Researcher: The target is a thioredoxin domain-containing protein from Gammaproteobacteria: MTKPYKGLLFLLLFAALSVWADEATKKSAAQNAKPKWYSTDTDGKPRIHLYFFGLKRCPHCREAKPFLPKLTESYPWLQLHQLELMGNRDNINLYIKMAKSLGKEARSVPAFLFCEKMRVGYGGENTTGAMLKQQLEACYQQRAQRLNPMPQRKKTE

The starting nanobody, numbered sequentially along its chain, is: QVQLVESGGGLVQAGGSLTLSCVASGRTSNISPMGWFRQAPGKEREFVAAISWDGGSTNYADSVKGRFTISRDDAKNTVYLQMNSLKPEETAVYYCAAGPFRVYQDESELYIYWGQGTQVTVSS

Here is the predicted structure of the unmutated complex.
């Protein structure tokens, strides 16, 4: 039984090179990707991206923690990005980049970035939480009308 | 981006004084705070001092309070660390650092710009 050793080595080199090139390409693309405010699901409906930047040690970030899953439970169209800043330079740089794109500075936590808006701080479900829900709902409705316009109802006197 | 360049390190006798400088260049509008960390051989990097973007708030490690003073000159984009009554155990490489956050200024992992370091040696 003779194996074409040269051919096997050649195939392994091609496979290794292909995998390595794929990995490098994926890393480069991820590093250069713009953050998304919106996307579209497979049914053509809008998806709103909410970026939460926080620190585990931050009291207001901890207060916000149980509220975040309530948002995703209430809004199936919401895509939550929970981004820890401690020891995570990529997340710090993302926060800086997103804030700068809005003409703002990334100085405080927690921060909620969504719908091309930035809200800093969390004062509880009845204050900050209620405002976030109102803004998210309004944003979703506006995006849904743009993607799938509904027939306008006739005005009534 | 931001570049940080330290200067002013050197050899000094115990009880002596030394002033470190850190010049910031580049897109400095995002710098707050600026601070100093140090690392002795075989030890973890530790916080020394930080000053806020507006210059009104300073923070010091307990081990240096009353002996070290951090200050800034906004016109020169420069932060200074005046070190008085130096002790041999303060021999270390001193690093200037800058980051965006107003809180947790003693946490090195929240600083994203770092200088090359300057050696301070305090002889007995």
């Amino acid at each position: 039984m003779t194996k074409p050793y040269k051919g096997l080595l050649f195939l392994l080199l091609f496979a290794a090179l292909s995998v390595w090139a794929d990995e490098a390409t994926k890393k480069s693309a991820a590093q250069n990707a713009k953050p998304k405010w919106y996307s579209t699901d497979t049914d053509g409906k809008p998806r709103i991206h909410l970026y939460f930047f926080g620190l585990k040690r931050c009291p207001h970030c901890r207060e916000a923690k149980p509220f975040l899953p309530k948002l995703t439970e209430s809004y199936p169209w919401l895509q939550l990005h929970q981004l820890e800043l401690m020891g995570n330079r990529d997340n710090i740089n993302l926060y800086i980049k997103m804030a700068k794109s809005l003409g703002k500075e990334a100085r405080s936590v927690p921060a909620f970035l969504f719908c091309e808006k930035m809200r800093v701080g969390y004062g509880g479900e009845n204050t900050t939480g209620a405002m976030l829900k109102q803004q998210l709902e309004a944003c979703y409705q506006q995006r849904a009308q743009r993607l799938n316009p509904m027939p306008q109802r006739k005005k009534t006197e | 981006q931001v570049q940080l360049v330290e200067s002013g390190g050197g050899l000094v006798q115990a009880g002596g004084s030394l002033t470190l400088s850190c010049v910031a260049s580049g897109r400095t509008s995002n710098i707050s705070p600026m601070g100093w960390f140090r690392q002795a051989p075989g030890k973890e990097r530790e916080f020394v001092a930080a000053i806020s973007w507006d210059g009104g708030s300073t923070n010091y490690a307990d081990s240096v309070k009353g002996r070290f003073t951090i200050s800034r000159d906004d016109a020169k984009n420069t932060v200074y660390l005046q070190m008085n009554s130096l002790k041999p155990e303060e021999t270390a490489v001193y690093y200037c650092a800058a980051g965006p956050f107003r809180v947790y200024q003693d946490e090195s992992e929240l600083y994203i710009y770092w200088g090359q370091g300057t050696q301070v040696t305090v002889s007995s």

Modeller: Every structure and binding outcome here is computed, and none is measured.

Researcher: Would S to G at position 32 with V to Y at 103 mature the binder's affinity?

Modeller: No, predicted affinity erodes sharply. Binder S32 in CDR1 only grazes target R107, and V103 in CDR3 has no steady partner. The variant has no reliable pose, which these sparse contacts don't explain. The starting design remains the baseline.

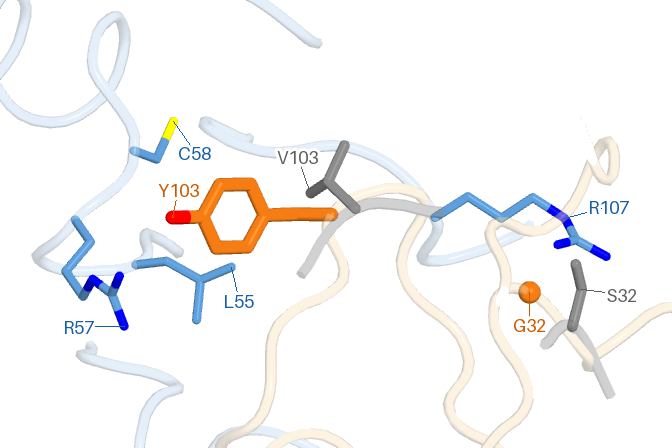
Binder S to G at 32 and V to Y at 103, with old side chains gray, new ones orange, and target L55, R57, C58 and R107 blue. Here and below, any dashes link polar atoms that lie close in one sampled model; only those that persist from model to model count as bonds in the text.

Researcher: S to G at position 29 with Y to V at 104: gain, loss, or wash?

Modeller: A large predicted loss. In the baseline, binder S29 makes a backbone hydrogen bond with target R107, and Y104 rests against target L55 and R57. The variant cannot be placed confidently. Valine may be too short to replace the ring, though the glycine could also contribute.

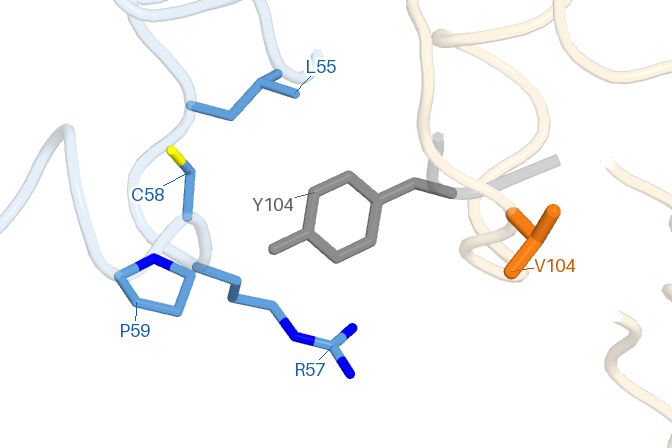
Binder Y to V at 104, with target L55, R57, C58 and P59.

Researcher: Is N to P at position 30 with F to L at 101 likely to be harmful?

Modeller: No, it is predicted to be beneficial, and becomes the baseline. Binder F101 contacts target L85, I92, Y95, A106 and R107. Leucine keeps R107, while neighbouring binder P100 picks up target I92 and A106. Binder position 30 stays peripheral, and S29 loses its hydrogen bond. The smaller leucine may let CDR3 settle differently, or proline may stiffen CDR1.

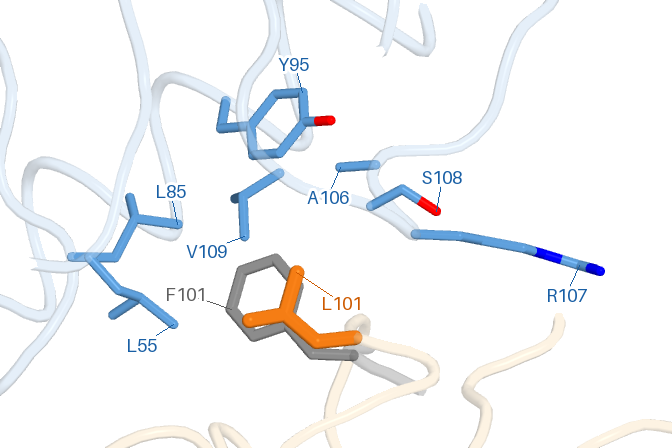
Binder F to L at 101, with target L85, Y95, A106 and R107.

Researcher: What happens with L to P at position 101 and D to L at 106?

Modeller: Predicted binding decreases steeply, leaving no dependable pose. Binder L101 lies against target R107, and D106 brushes target R57. Proline could distort the backbone, while losing aspartate removes a negative charge near an arginine.

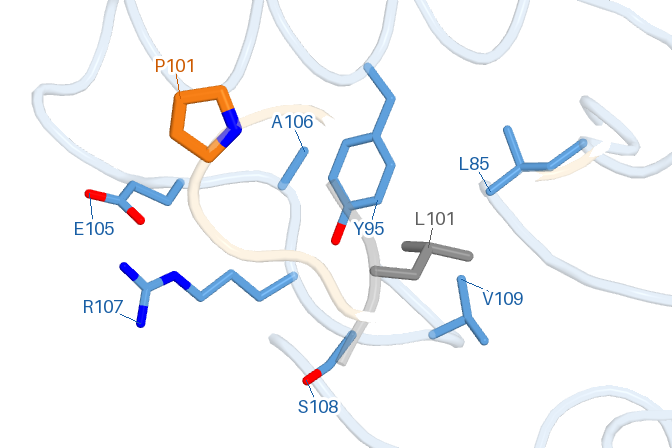
Binder L to P at 101, overlaid on the baseline pose, with target Y95, A106 and R107.

Researcher: Is the binder worse than the baseline after Y to W at position 104 and Y to E at 111?

Modeller: Yes, it is expected to bind far worse. Binder Y104 covers target L55, R57 and C58, while Y111 just reaches target R89. No convincing pose emerges. Tryptophan may be too bulky, or binder Y111 may be needed to support its own loop.

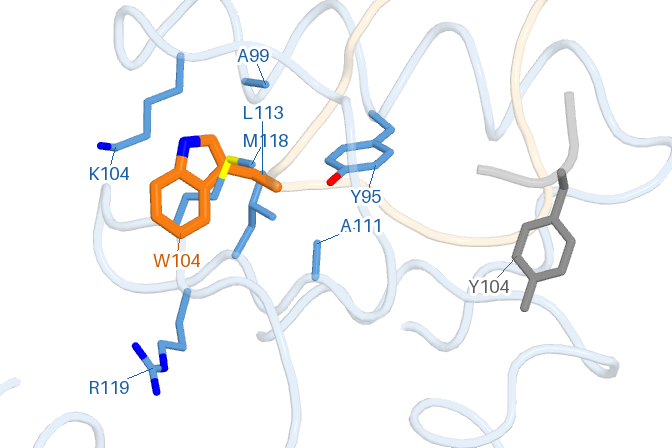
Binder Y to W at 104, overlaid on the baseline pose, with target Y95, A99, K104 and M118.

Researcher: Would L back to F at position 101, with E to D at 107, count as affinity maturation?

Modeller: No, computed affinity falls greatly, and the pose is uncertain. Binder L101 contacts target R107, while binder E107 forms a salt bridge with target R57 and leans on M86. Phenylalanine fits in the starting design, so suspicion falls more on aspartate, which keeps the charge but has less reach.

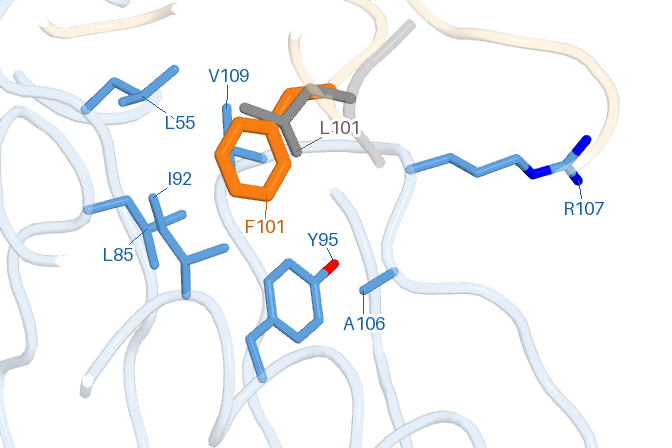
Binder L to F at 101, with target L85, I92, Y95 and R107.

Researcher: A quick check on Y to I at position 104 with D to E at 106: gain, loss, or wash?

Modeller: A heavy loss in the prediction. Binder position 104 gives up target L55, R57 and C58, and position 106 loses its faint touch on R57. Binder P100 also leaves target A106. A branched isoleucine probably cannot reproduce tyrosine's broad, flat surface.

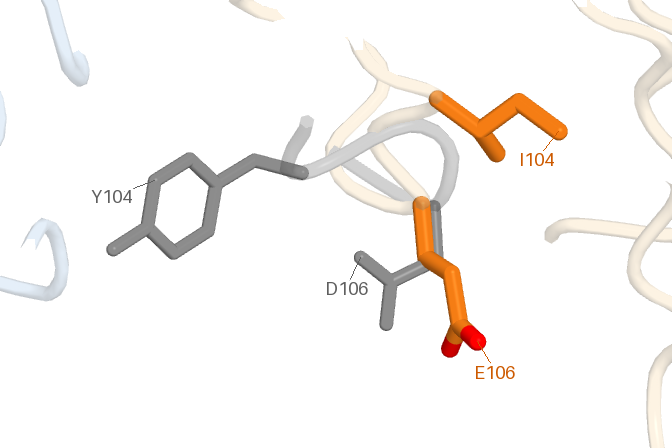
Binder Y to I at 104 and D to E at 106, with the baseline overlaid on the new pose and no target residue near enough to draw.

Researcher: Is Y to I at position 104 with E to W at 107 likely to hurt?

Modeller: Yes, it is predicted to be very harmful, with no trustworthy pose. Binder Y104 and E107 both engage target R57, through packing and charge respectively. Removing the tyrosine and the acid together plausibly leaves that arginine without a suitable partner.

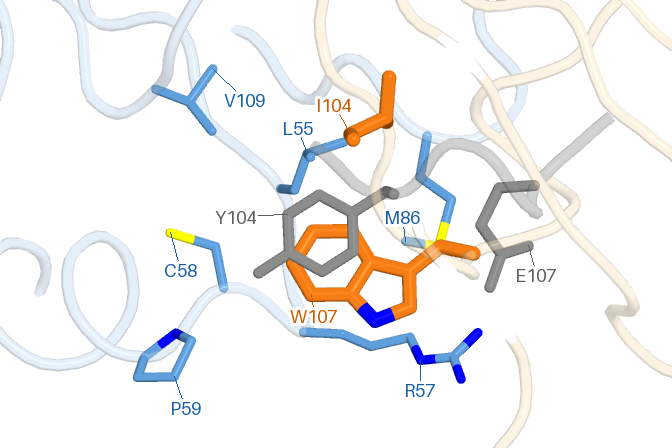
Binder Y to I at 104 and E to W at 107, with target L55, R57, C58 and M86.

Researcher: What follows from E to Y at position 109 and I to L at 112?

Modeller: Modelled binding drops sharply, and the placement becomes unreliable. Binder E109 sits against target G87. Binder I112 contacts target I92 and makes a backbone hydrogen bond with R89. Leucine's different branching might disturb that fit, or tyrosine might crowd the target loop.

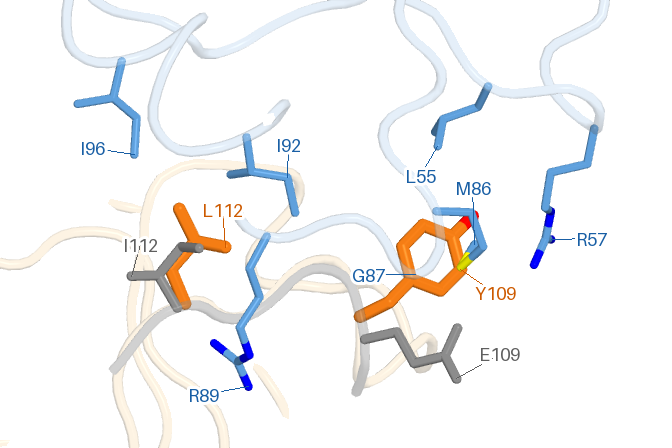
Binder E to Y at 109 and I to L at 112, overlaid on the baseline pose, with target G87, R89 and I92.

Researcher: Does E to D at position 107 with I to L at 112 make a worse binder?

Modeller: Yes, a much worse one by prediction, without a credible pose. These conservative mutations alter the binder's partners for target R57 and I92. Exact length and shape may matter, but neither mutation is tested alone.

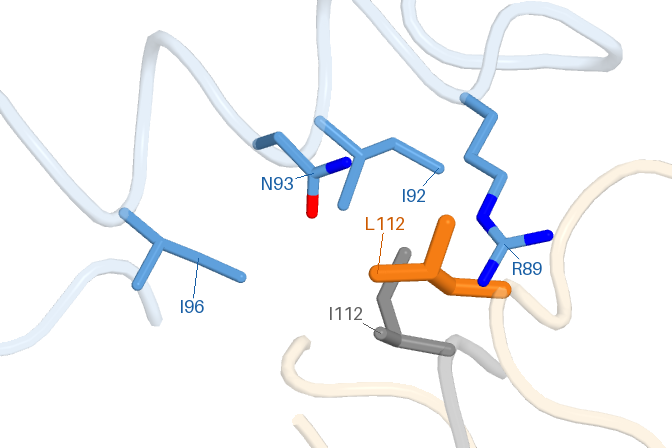
Binder I to L at 112, with target R89, I92, N93 and I96.

Researcher: Would P to A at position 33 with E to D at 107 improve affinity?

Modeller: No, predicted affinity erodes badly, and no pose is well supported. Binder P33 in CDR1 has no steady target contact. That points again toward the shortened acid struggling to reach target R57, although alanine could change the loop's shape.

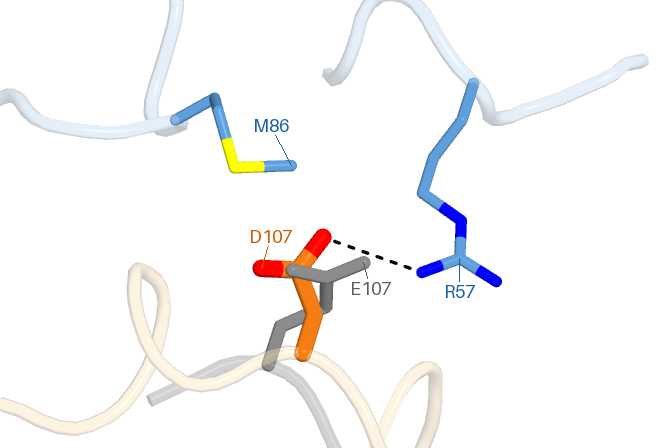
Binder E to D at 107, with target R57 and M86.

Researcher: Take L to I at position 101, Y to W at 104, E to D at 107 and L to I at 110. Gain, loss, or wash?

Modeller: A large computed loss, with no clear docking position. The mutations affect the binder's contacts with target R107 and R57, plus the hydrophobic patch of target L55, L85 and M86 beneath binder L110. Preserving each side chain's chemical class appears insufficient, though the effects cannot be separated.

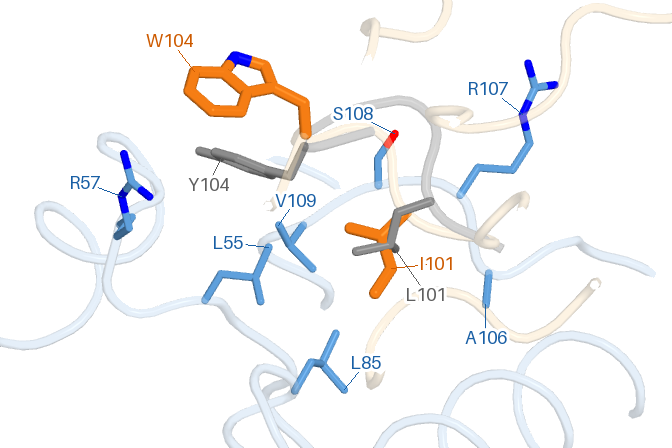
Binder L to I at 101 and Y to W at 104, with target L55, R57, L85 and R107.

Researcher: Is Q to L at position 105 with E to R at 109 likely to do harm?

Modeller: No, predicted binding improves, and both mutations join the baseline. Binder R109 contacts target M86 as well as G87, perhaps because its long side chain offers more packing surface. A close approach between the like charges of binder R102 and target R107 also disappears. Binder position 105 has no steady contact before or after, but could act indirectly.

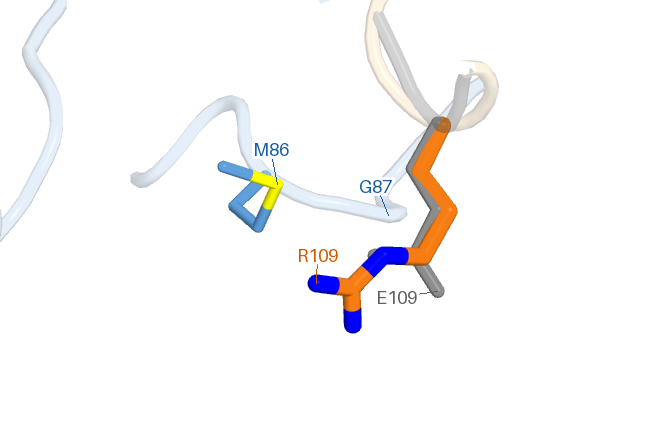
Binder E to R at 109, with target M86 and G87.

Researcher: What happens with S to G at position 32, P to A at 33, R to L at 102 and V to Y at 103?

Modeller: Predicted binding increases, making this the baseline. Binder L102 loses arginine's hydrogen bond to target S108, but keeps the backbone pairing and packing with target R107 without placing a positive charge beside it. Binder G32 and Y103 only skim the target, A33 has no steady contact, and L101 gives up some packing on target L85.

In CDR1, S29 and P30 gain backbone hydrogen bonds with target R107, and P30 meets target I96. Glycine and alanine may let that loop adjust. The mutations at 32, 33 and 103 also appear in much poorer variants, so their effects seem to depend on the surrounding sequence.

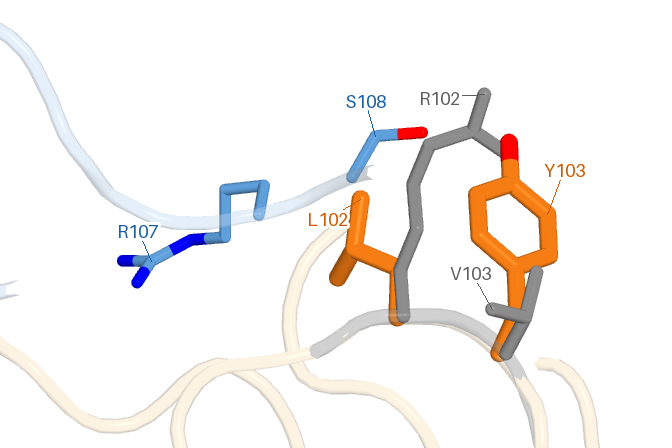
Binder R to L at 102 and V to Y at 103, with target R107 and S108.

Researcher: Is the binder worse after L to D at position 101 and D to Q at 106?

Modeller: Yes, it is modelled to bind far worse. Binder D101 only grazes target A106 and R107, and Q106 loses the light contact with target R57. The backbone hydrogen bonds from binder S29, P30 and I31 to target R107 vanish too. An acid beside arginine looks attractive, but nonpolar packing may matter more here.

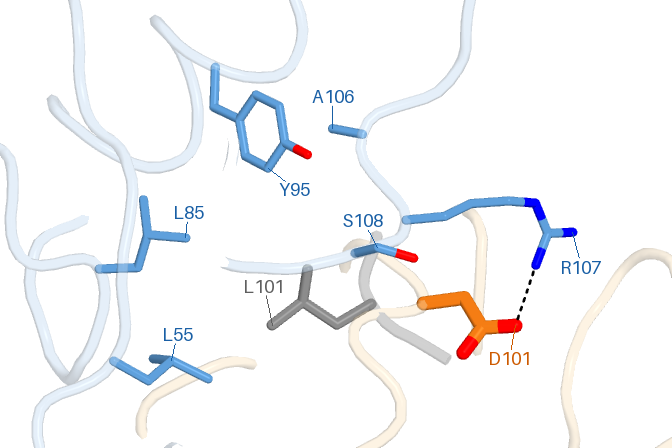
Binder L to D at 101, with target L85, Y95, A106 and R107.

Researcher: Would L to D at position 101 with L to K at 110 be affinity-maturing?

Modeller: No, expected affinity falls steeply, and the binder adopts a different pose. Binder position 101 loses target R107, and position 110 loses target L55, L85 and M86. The cost of burying charges where leucines sit is a likely reason.

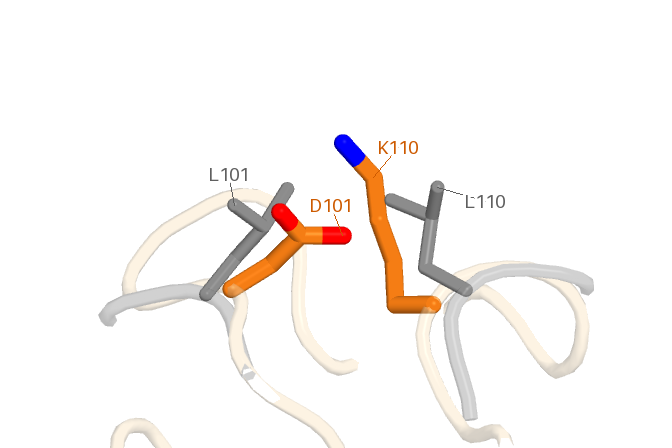
Binder L to D at 101 and L to K at 110, with the baseline overlaid on the new pose and no target residue near enough to draw.

Researcher: Which design is best overall?

Modeller: The one carrying P30, G32, A33, L101, L102, Y103, L105 and R109. It has a confidently modelled interface and is predicted to be far better than the start: QVQLVESGGGLVQAGGSLTLSCVASGRTSPIGAMGWFRQAPGKEREFVAAISWDGGSTNYADSVKGRFTISRDDAKNTVYLQMNSLKPEETAVYYCAAGPLLYYLDESRLYIYWGQGTQVTVSS

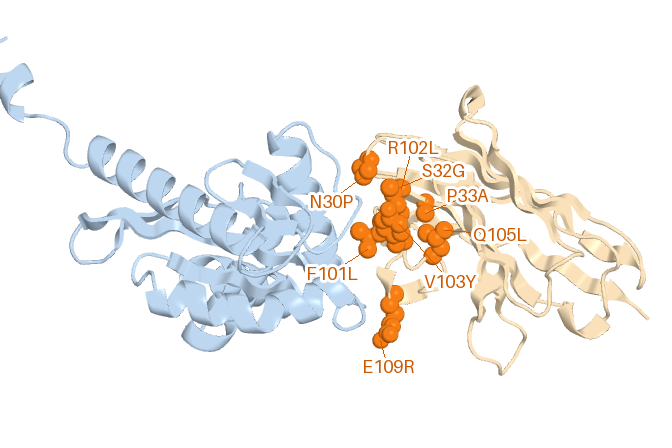
The whole final complex, with the target pale blue, the binder pale orange, and side chains that differ from the start as orange spheres.

Researcher: What does this target want from a binder?

Modeller: The predictions favor backbone hydrogen bonds to target R107 from binder positions 29 to 31 and 102, with leucines at 101 and 102 lying against it. Around target R57, they favor the binder's flat Y104 ring and the full reach of E107's acid.

Nonpolar packing carries much of the rest: binder L110 on target L55, L85 and M86, binder P100 on target I92, I96 and A106, and binder I112 on target R89 and I92. Binder R109 lies along target M86 and G87, pairing backbones with the latter.

Because the mutations come in groups, these individual preferences are inferences. The predictions argue against charges at binder positions 101 and 110, proline at 101, and replacing Y104. Even mild swaps, such as aspartate at 107 or leucine at 112, appear only in variants predicted to bind much worse.